# Reworking an antibody interface on a glutaredoxin, swap by swap

The target was a glutaredoxin family protein from Cyanophyceae, possibly one domain of a longer protein. Glutaredoxins are small proteins that carry out thiol redox chemistry, typically with glutathione. The binder was an antibody Fv, made of one heavy and one light variable domain.

Target: MKQIIFYTKPGCHLCEGLAEKLAQVTQVEFQLEMRDITTNPQWFTRYQYEIPVLCLLENGQEKELPRFPPRMAVAKLEEKLAGYLA

Starting binder: VH: QVQLVQSGAEVKKPGASVKVSCKASGYTFTKTSMHWVRQAPGQGLEWMGTIFVGGGITNYAQKFQGRVSMTRDTSTSTVYMELSSLRYEDTAVYYCAREDDDDDDEDSDRPRAYLDYWGQGTLVTVSS VL: QSVLTQPASVSGSPGQSITISCTGTSSDIGGHNRVSWYQQHPGKAPKLMIYEVSNRPSGVSSRFSGSKSGNTASLTISGLQAEDEADYYCFSLIKYSTFVFGGGTKLTVL

The predicted pose of the binder on its target:
């Protein structure tokens, strides 16, 4: 099963919206690991101006996924994720 | 009614250290970052670094790495910038400036990275 | 170390439009929208005029506008007035929570 890391922080409205859409995904199987960047200085320094950020974790390496527009429909998001996780 | 009030002017000798304070009010202090910016007489603005207040996480401009330390005290809503091993060229006005928090624009595609409120400035003079 | 290049000075007459440029690299300017502009009158703290390339904060005159083309951000002041005489700085995120100011532009109103 593919693993996706979700870099986020409390109070990030775009992050909350993406999380809600990811919770509705049923056509693609993956595990989601939420990472609050405020708990880790390296994550904060790297991602504080980029969140929300999704990474595919494969063989111990993280690959950033292309950014999803905030208003993308769940069906379109599922289509994009299927492509990225293939 | 965001307000940033800095400590008063300082005169220091070369080799000494200075610690400038910036007391914040009118917003949730721990929610965003504070930046420090200096301006030598007749010169432009120079970014020194930032501190994320909630976590105490700092990022410094390479030029100041090893000489600058930024800290905060959440009980007094105060950020500090300490510059050590002072030289004549460190004579400048030092500003604190608040990074806007990103809570109030749901349509923003990315977190904001700009300085919406500034302190009044603190003159630090390095002279023998 | 990244450098944002601004003209040292620009001038204009009352009522004219002027444009101040800020040029960097794709990592400094072209590849993102985290660019802002600050006005500074002598003896005063800087004031935010434009954020995220083109947005005006509340209370800033609509005579101030911002844009970006390629690796150059621009601040445009239309209907130039005497009180616009000040120093202007661009400011950008360059990498991993590191920022830089441009060298500054002195605007003179003649």
């Amino acid at each position: 099963m593919k693993q996706i890391i979700f870099y986020t922080k409390p109070g990030c409205h775009l992050c909350e919206g993406l999380a809600e859409k990811l919770a509705q995904v049923t056509q693609v199987e993956f595990q989601l690991e939420m990472r609050d960047i405020t708990t880790n200085p390296q994550w904060f320094t790297r991602y504080q101006y980029e969140i929300p950020v999704l990474c595919l974790l494969e063989n111990g390496q993280e690959k950033e996924l292309p950014r999803f527009p905030p208003r993308m429909a769940v069906a379109k998001l599922e289509e994009k994720l299927a492509g990225y996780l293939a | 009614q965001v307000q940033l009030v800095q400590s008063g002017a300082e005169v220091k000798k070369p080799g000494a250290s200075v610690k400038v304070s910036c007391k914040a009010s009118g917003y949730t202090f721990t929610k965003t970052s504070m930046h420090w910016v200096r301006q030598a007489p007749g010169q432009g603005l120079e970014w020194m670094g930032t501190i994320f207040v909630g976590g105490g996480i700092t990022n410094y401009a390479q030029k100041f790495q090893g000489r600058v330390s930024m800290t905060r005290d959440t009980s007094t809503s105060t950020v500090y910038m300490e510059l050590s091993s002072l030289r004549y060229e460190d004579t400048a006005v030092y500003y604190c400036a608040r990074e806007d928090d990103d809570d109030d624009d749901e349509d923003s595609d990315r977190p904001r990275a700009y300085l919406d409120y500034w302190g009044q400035g603190t003159l630090v003079t390095v002279s023998s | 170390q990244s450098v944002l290049t601004q003209p040292a000075s620009v001038s204009g007459s009352p009522g004219q439009s002027i444009t101040i440029s800020c040029t960097g690299t794709s990592s400094d300017i072209g590849g993102h929208n985290r660019v802002s502009w600050y006005q500074q009158h002598p003896g005063k703290a800087p004031k935010l005029m434009i954020y995220e390339v083109s947005n005006r904060p509340s209370g800033v005159s609509s005579r101030f506008s911002g844009s970006k083309s390629g690796n150059t951000a621009s601040l445009t002041i239309s209907g130039l007035q005497a009180e616009d005489e000040a120093d202007y700085y661009c400011f950008s995120l360059i990498k991993y929570s590191t920022f830089v100011f441009g060298g500054g532009t002195k605007l003179t109103v003649l």

The structures and the direction of every change in binding were predicted by computation, and none was confirmed by measurement. Residues are numbered sequentially along each chain as shown.

## The site

The binder sat over helix residues His13, Leu14, Thr38, Pro41, Phe44, Thr45 and Arg46 of the target, and over loop residues Lys9, Gln48, Tyr49, Glu50, Ile51, Arg67, Pro70 and Arg71. It is a mixed surface, with greasy patches around Phe44 and Tyr49 and several charged residues nearby.

In the starting model, heavy Phe52 and Ile57 covered Phe44, while heavy Asn59 and light Ser97 held Thr45. Heavy Glu99, Pro111 and Ala113 met Tyr49, as did light Arg34, Leu93 and Phe99. Charged residues of CDR-H3 reached Lys9, Glu50 and Arg67. This design was the first reference, and each trial below was compared with the reference of its moment.

## Trial 1: heavy Phe52 to leucine, heavy Asp109 to methionine, light Ser97 to asparagine, light Phe99 to leucine

This trial put leucine in place of heavy Phe52 (CDR-H2), methionine in place of heavy Asp109 (CDR-H3), and asparagine and leucine in place of light Ser97 and Phe99 (CDR-L3). In this model, the four swaps together appeared to leave the binder much worse at binding the target, so the reference stayed.

Phe52 had packed against target Phe44, and light Phe99 against Tyr49. Asp109 had formed a salt bridge with Arg67 and a hydrogen bond to it through its own backbone. Ser97 had bonded to the backbone of Thr45 and to Gln48. The variant had no dependable modelled pose, so its new contacts are unknown. Uncharged methionine cannot form a salt bridge with Arg67, which may have contributed, but the swaps cannot be separated.

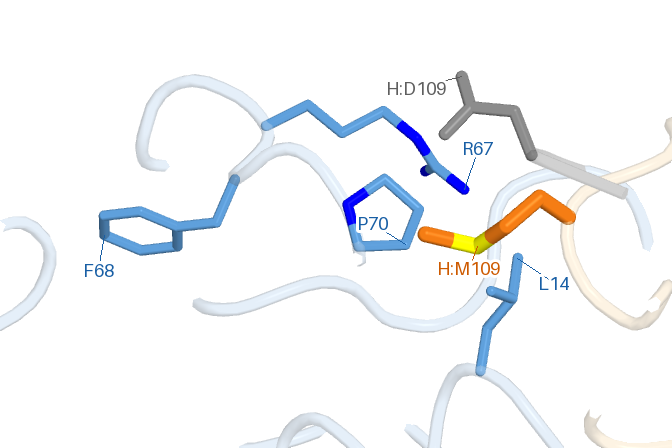
Heavy Asp109 (gray) and the methionine that replaced it (orange), laid onto the earlier pose near target Leu14, Arg67 and Pro70 (blue). Each close-up shows one of several predicted models, with close polar atoms joined by dashes; the discussion ignores those that don't recur across predictions.

## Trial 2: heavy Ile57 to proline

A single swap placed proline at heavy position 57, in CDR-H2. My guess from the predictions is that it weakened binding by a large margin, and the reference was kept.

Ile57 had packed on target Pro41 and Phe44. The model gave no reliable placement for the proline variant. Proline is a smaller, more rigid residue than isoleucine, so it probably filled this greasy patch less well.

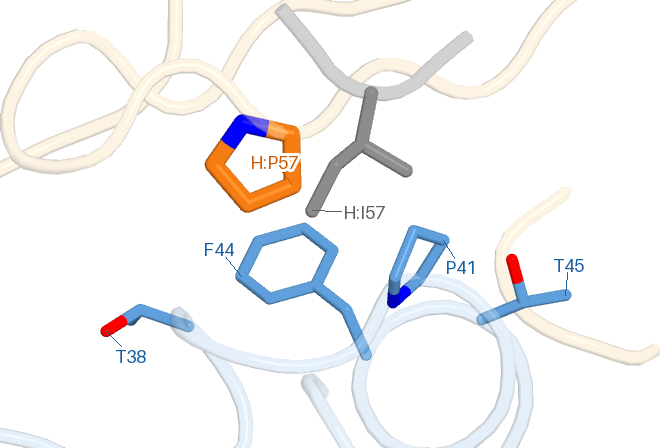
Proline in place of heavy Ile57, near target Thr38, Pro41, Phe44 and Thr45.

## Trial 3: heavy Ser33 to alanine, heavy Phe52 to histidine, heavy Asp102 to glutamate, light Ser97 to aspartate

Here alanine replaced heavy Ser33 (CDR-H1), histidine replaced heavy Phe52, glutamate replaced heavy Asp102 (CDR-H3), and aspartate replaced light Ser97. Relative to the reference, the set was predicted to make the interaction with the target far weaker, and it was not carried forward.

Ser33 had only grazed Gln48, but Phe52 had covered Phe44, Asp102 had paired with Lys9, and Ser97 had bonded to Thr45 and Gln48. What replaced those contacts could not be read, because the new pose was uncertain. One possible factor is that aspartate brought a charge to a spot where serine's partners were neutral. No swap can be singled out.

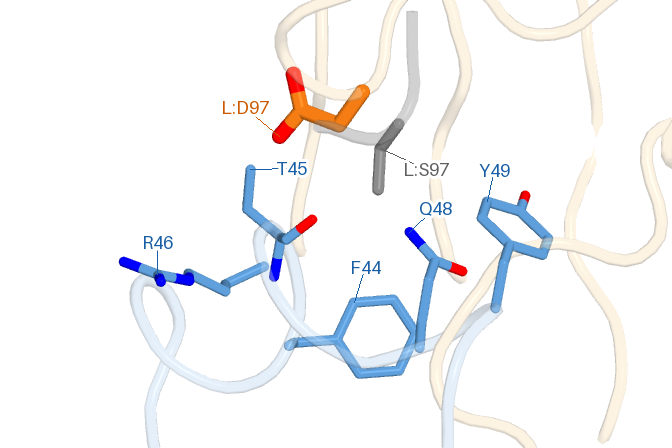
Aspartate in place of light Ser97, laid onto the earlier pose near target Thr45, Gln48 and Tyr49.

## Trial 4: heavy Asn59 to histidine, heavy Ser108 to tryptophan, heavy Asp109 to tryptophan, heavy Arg110 to glutamine

Histidine took the place of heavy Asn59 in CDR-H2. In CDR-H3, tryptophan replaced both Ser108 and Asp109, and glutamine replaced Arg110. In this model, the combination appeared to leave the binder much worse at binding the target, and the reference did not change.

Asn59 had bonded to and packed on Thr45, while Ser108 had lightly touched Leu14. Asp109 had paired with Arg67. Arg110 had bridged to Glu50 while lying close to Arg67, a residue of the same charge. No trustworthy pose emerged for the variant. Tryptophan has no charge to offer Arg67, a plausible part of the loss, though four changes came at once.

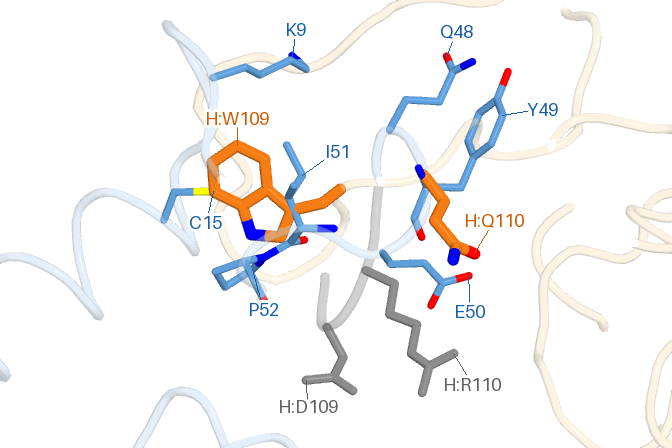
Tryptophan in place of heavy Asp109 and glutamine in place of heavy Arg110, laid onto the earlier pose near target Lys9, Tyr49 and Glu50.

## Trial 5: heavy Phe52 to leucine, heavy Ala113 to isoleucine, light Tyr96 to arginine, light Phe99 to tyrosine

This set combined leucine for heavy Phe52, isoleucine for heavy Ala113 (CDR-H3), and arginine and tyrosine for light Tyr96 and Phe99 (CDR-L3). My guess, following the model, is that together they weakened binding greatly. The reference stood.

Phe52 had rested on Phe44, Ala113 and light Phe99 on Tyr49, and light Tyr96 on Arg46. The variant's own contacts were not resolved. Arginine at light 96 may have been a poor match for Arg46, since like charges repel, but the other three swaps could equally have mattered.

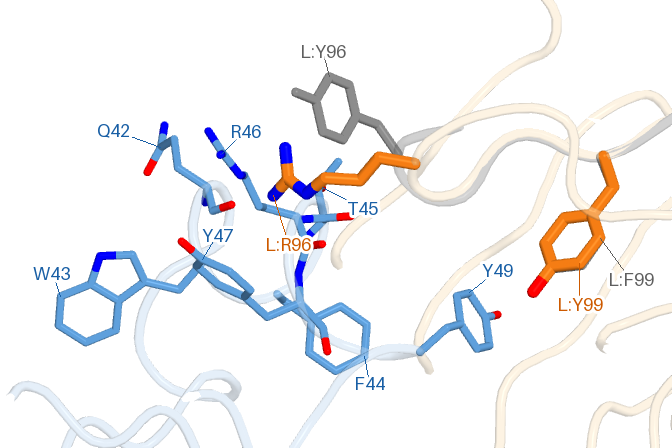
Arginine in place of light Tyr96 and tyrosine in place of light Phe99, laid onto the earlier pose near target Thr45, Arg46 and Tyr49.

## Trial 6: heavy Arg112 to threonine, light Arg34 to tyrosine, light Ser97 to tyrosine, light Phe99 to proline

Threonine replaced heavy Arg112 (CDR-H3), tyrosine replaced both light Arg34 (CDR-L1) and light Ser97, and proline replaced light Phe99. Relative to the reference, these swaps were predicted to make the interaction much weaker, and the earlier design was retained.

Arg112 had made only slight contact with Tyr49. The side chain of Arg34 had bonded to the backbone of Tyr49, Ser97 had held Thr45 and Gln48, and Phe99 had packed on Tyr49. The new arrangement could not be modelled with confidence. Tyrosine is far bulkier than serine and may not have fitted at light 97, but the result belongs to the whole set.

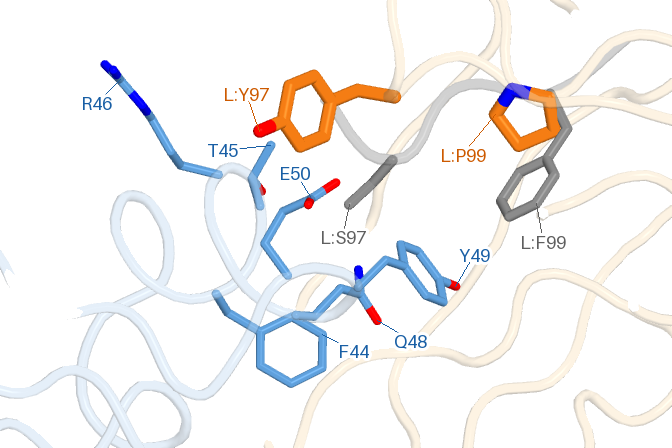
Tyrosine in place of light Ser97 and proline in place of light Phe99, laid onto the earlier pose near target Thr45, Gln48 and Tyr49.

## Trial 7: heavy Asp109 to glutamate

The only change was glutamate in place of heavy Asp109. In this model, the swap appeared to leave the binder no better or worse at binding the target, so the reference remained.

Asp109 had made a salt bridge and a backbone hydrogen bond to Arg67. Glutamate gave up both and formed a salt bridge with Arg71 instead. The likely reason for the even result is that the negative charge survived and found another arginine.

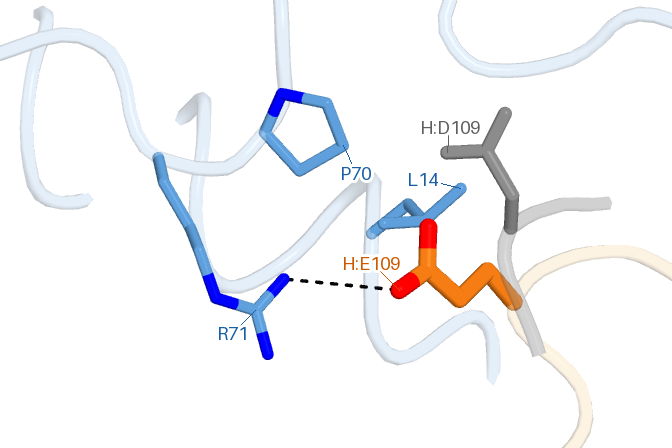
Glutamate in place of heavy Asp109, near target Leu14, Pro70 and Arg71.

## Trial 8: heavy Arg110 to phenylalanine

Phenylalanine replaced heavy Arg110 on its own. My guess from the computed ranking is that it weakened binding by a large margin, and the reference was unchanged.

Arg110 had bridged to Glu50 and packed on Arg67, despite the like charge there. The phenylalanine variant had no settled pose. It could not have kept the salt bridge, but it also removed the like charge, so the contacts alone do not explain the size of the drop.

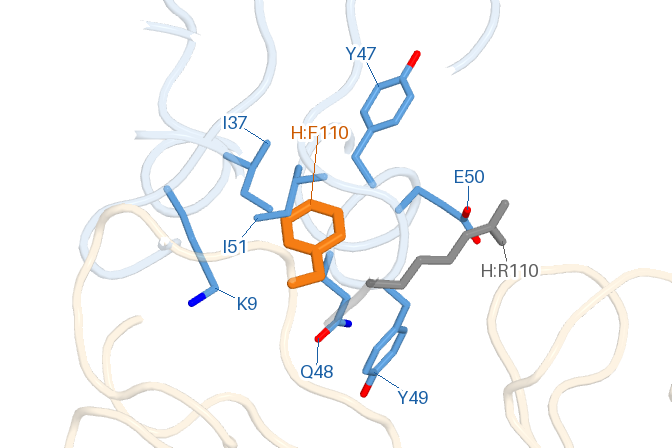
Phenylalanine in place of heavy Arg110, laid onto the earlier pose near target Lys9, Tyr49 and Glu50.

## Trial 9: heavy Glu99 to glycine

Glycine replaced heavy Glu99, in CDR-H3, as a single swap. Relative to the reference, it was predicted to make the interaction with the target far weaker, and it was set aside.

Glu99 had both hydrogen bonded to Tyr49 and packed on it. The model did not place the variant reliably. Glycine has no side chain to do either job, which probably accounts for at least part of the loss.

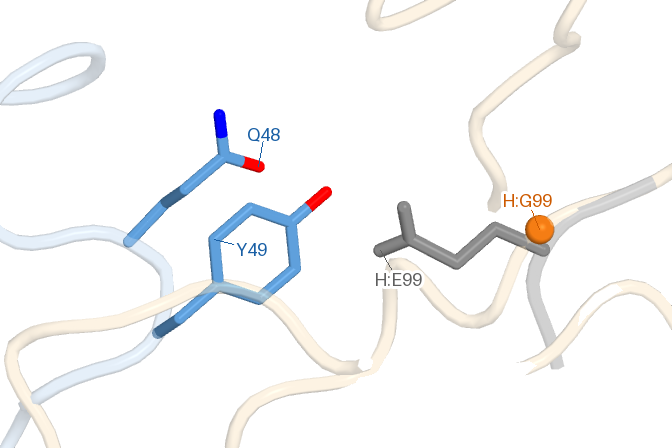
Glycine in place of heavy Glu99, laid onto the earlier pose near target Gln48 and Tyr49.

## Trial 10: heavy Phe52 to tryptophan, heavy Glu99 to proline, heavy Asp103 to glutamate, light Arg34 to glutamate

Tryptophan replaced heavy Phe52, proline replaced heavy Glu99, and glutamate replaced both heavy Asp103 (CDR-H3) and light Arg34. In this model, the four swaps appeared to leave the binder much worse at binding the target, and the reference held.

Phe52 had packed on Phe44, Glu99 had bonded to Tyr49, and Arg34 had bonded to the backbone of Tyr49. Asp103 had no lasting contact with the target. Again the variant's pose was too uncertain to interpret. Proline's side chain cannot hydrogen bond to Tyr49, which may have hurt, but the trial does not isolate it.

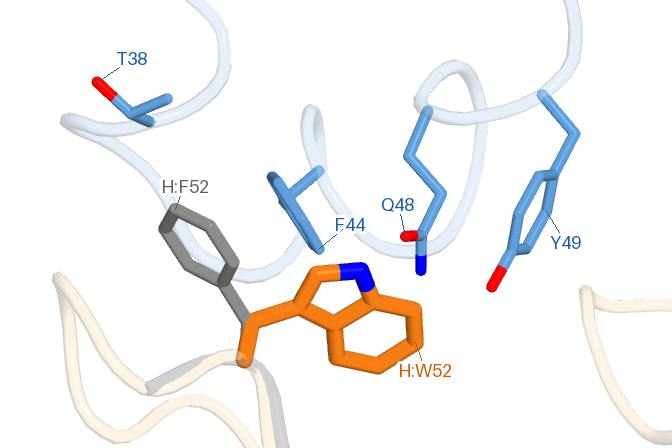
Tryptophan in place of heavy Phe52, laid onto the earlier pose near target Thr38, Phe44 and Tyr49.

## Trial 11: heavy Asp107 to asparagine, heavy Pro111 to leucine, light Tyr96 to glutamine, light Ser97 to methionine

In CDR-H3, asparagine replaced Asp107 and leucine replaced Pro111. In CDR-L3, glutamine replaced Tyr96 and methionine replaced Ser97. My guess from the model is that the set weakened binding, plainly rather than drastically, and the reference was kept.

Position 107 lacked steady contact before and after. Pro111 had packed on Tyr49 and Ile51, whereas leucine only skimmed Tyr49. Glutamine 96 kept Arg46 and added Thr45. Methionine 97 packed on Phe44 and Thr45 but lost serine's hydrogen bonds, and heavy Asn59 lost its bond to Thr45. Heavy Asp103 gained contacts with His13, and heavy Glu106 gained a salt bridge with Arg71, yet these did not make up the deficit. Nonpolar methionine was probably a poor stand-in for polar serine, though the swaps were tested only together.

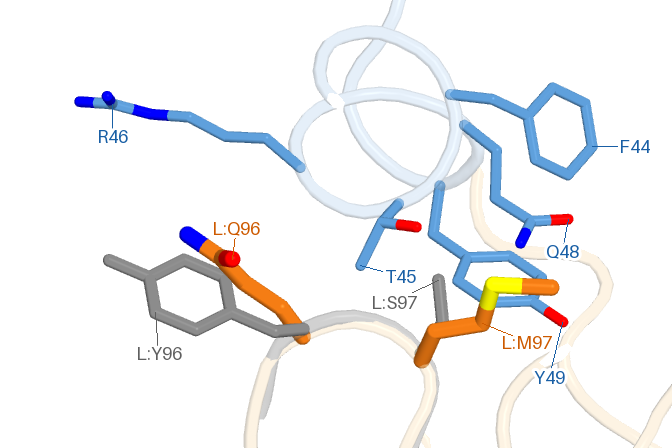
Methionine in place of light Ser97 and glutamine in place of light Tyr96, near target Phe44, Thr45 and Arg46.

## Trial 12: heavy Phe52 to leucine

This trial tested leucine at heavy position 52 alone. Relative to the reference, it was predicted to make the interaction much weaker, and Phe52 stayed in place.

Leucine still packed on Phe44, but neighboring Ile57 lost Pro41. Light Arg34 gained packing on Tyr49. Leucine lacks an aromatic ring, so it was probably a weaker partner for Phe44, even though the contact itself remained.

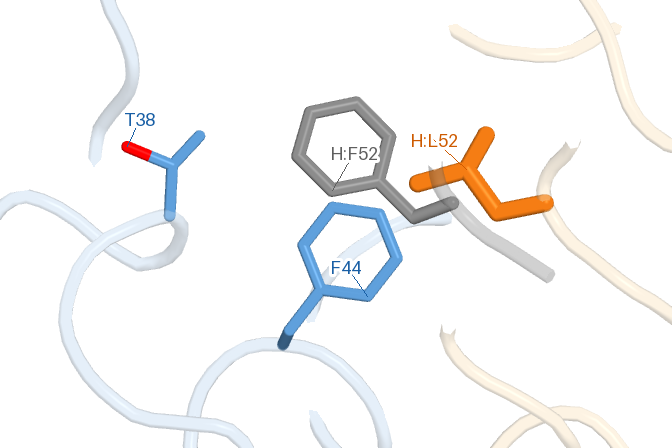
Leucine in place of heavy Phe52, near target Thr38 and Phe44.

## Trial 13: heavy Phe52 to tyrosine, heavy Glu99 to arginine, heavy Asp102 to tyrosine, heavy Ala113 to asparagine

Tyrosine replaced heavy Phe52 and Asp102, arginine replaced Glu99, and asparagine replaced Ala113. In this model, the set appeared to leave the binder no better or worse at binding the target, so none of it was carried forward.

Tyrosine 52 packed on Phe44 and also Thr38. Arginine 99 kept the hydrogen bond and packing with Tyr49 and added a bond to Gln48. Tyrosine 102 gave up the salt bridge with Lys9 for faint contact with Gly11 and His13, while asparagine 113 still packed on Tyr49. Elsewhere, heavy Asn59 bonded to Gln48 and Pro111 reached Glu50. Arginine, like glutamate, is polar enough to bond with Tyr49, which may be why reversing the charge at 99 was tolerated in this set.

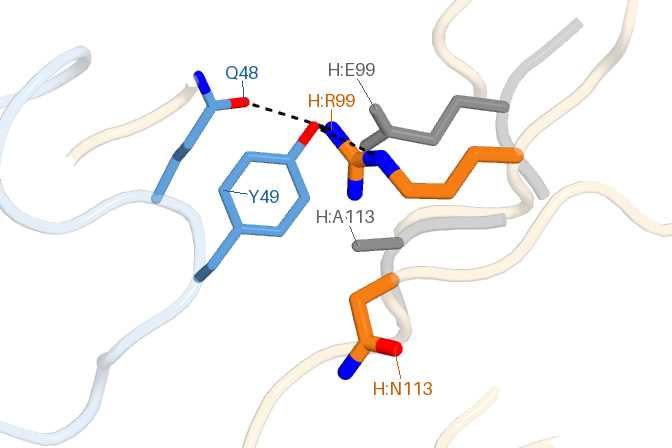
Arginine in place of heavy Glu99 and asparagine in place of heavy Ala113, near target Gln48 and Tyr49.

## Trial 14: heavy Asp103 to serine

Serine replaced heavy Asp103 by itself. My guess, based on the prediction, is that it left binding unchanged, and the reference stayed as it was.

Neither residue held a steady contact with the target. With little to lose at this position, an even result is unsurprising.

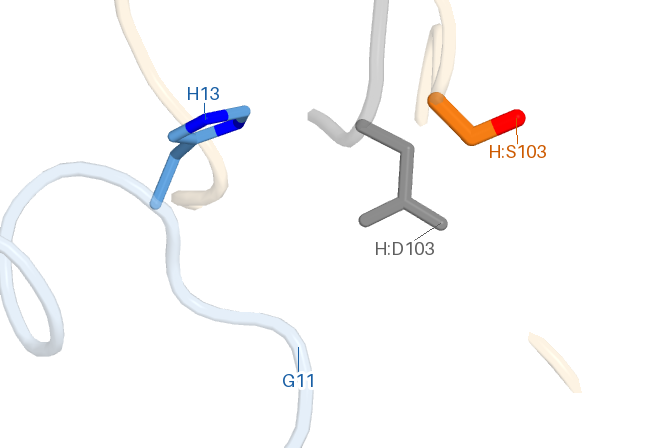
Serine in place of heavy Asp103, near target Gly11 and His13.

## Trial 15: light Pro57 to alanine

Alanine replaced light Pro57, in CDR-L2. Relative to the reference, this single swap was predicted to make the interaction with the target stronger, and the design carrying it became the new reference.

Neither proline nor alanine touched the target steadily. The contacts therefore do not explain the gain, and any effect would have to be indirect.

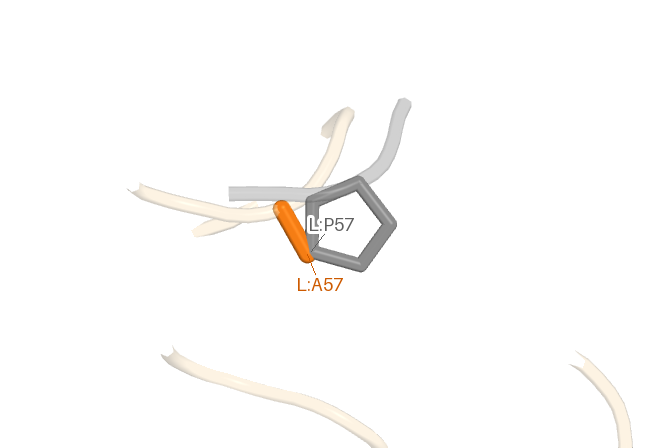
Alanine in place of light Pro57, with no target residue close enough to be drawn.

## Trial 16: heavy Lys31 to serine, heavy Phe52 to tyrosine, heavy Arg110 to tyrosine, light Tyr96 to aspartate

Added to the alanine at light 57 were serine for heavy Lys31 (CDR-H1), tyrosine for heavy Phe52 and Arg110, and aspartate for light Tyr96. In this model, the four swaps appeared to leave the binder better at binding the target, and together they became part of the reference.

Position 31 made no steady contact either way. Tyrosine 52 packed on Thr38 and Phe44, just as phenylalanine had in the new reference. Tyrosine 110 gave up the salt bridge with Glu50 but still packed on Arg67, without the like charge. Aspartate 96 made only light contact with Thr45 and Arg46, though its charge is opposite to that of Arg46, which may have helped. The gain belongs to the set, not to any one swap.

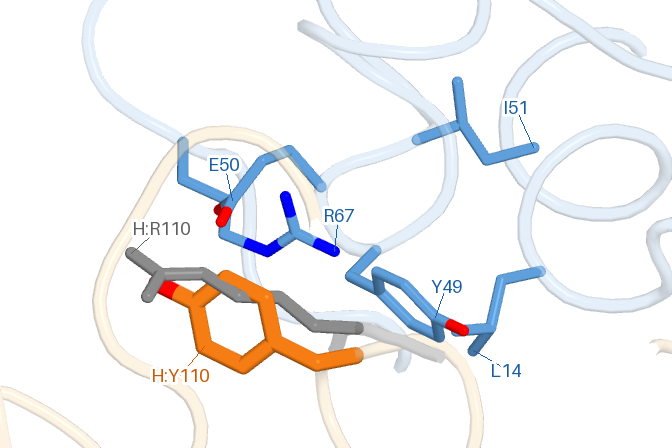
Tyrosine in place of heavy Arg110, near target Tyr49, Glu50 and Arg67.

## The final design

The best design overall was the one from Trial 16, predicted to bind better than the start. It carried alanine at light 57, serine at heavy 31, tyrosine at heavy 52 and 110, and aspartate at light 96. Its modelled interface deserves moderate confidence.

Final binder: VH: QVQLVQSGAEVKKPGASVKVSCKASGYTFTSTSMHWVRQAPGQGLEWMGTIYVGGGITNYAQKFQGRVSMTRDTSTSTVYMELSSLRYEDTAVYYCAREDDDDDDEDSDYPRAYLDYWGQGTLVTVSS VL: QSVLTQPASVSGSPGQSITISCTGTSSDIGGHNRVSWYQQHPGKAPKLMIYEVSNRASGVSSRFSGSKSGNTASLTISGLQAEDEADYYCFSLIKDSTFVFGGGTKLTVL

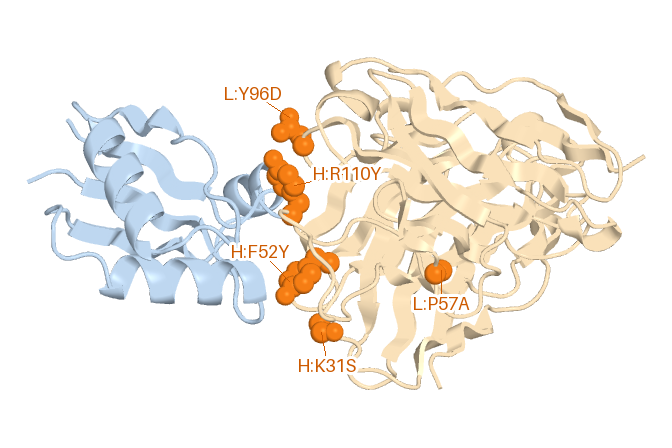
The whole final complex, with the target in pale blue, the binder in pale orange, and the side chains that differ from the start as orange spheres.

## What this target wants from a binder

The predictions favor an aromatic side chain at heavy 52, over target Phe44 and Thr38. Leucine alone was costly there, while tyrosine appeared in one neutral set and one improved set. Beside it, heavy 57 favors isoleucine against Pro41 and Phe44, and proline is best avoided.

Around Tyr49, heavy 99 favors a side chain that can hydrogen bond. Glutamate did so, and arginine was tolerated within a set, but glycine alone was costly. Light Phe99 and Arg34 also meet Tyr49. Every set that changed either was predicted to be much worse, though none isolated them.

Near Arg67 and Arg71, heavy 109 favors an acid, since glutamate matched aspartate, while the sets with methionine or tryptophan fared badly. At heavy 110, phenylalanine alone was poor, yet tyrosine belonged to an improved set, so the lost salt bridge with Glu50 cannot be the whole story.

At Thr45 and Gln48, small, polar serine at light 97 looks worth keeping. All four replacements came in weaker sets, but always with other swaps. At light 96, next to Arg46, aspartate is the favored choice so far and arginine looks risky, again only from combined evidence.

Finally, contact is not everything. Alanine at light 57 was predicted to help without touching the target, so positions outside the interface deserve testing too, with their effects left unexplained until something isolates the cause.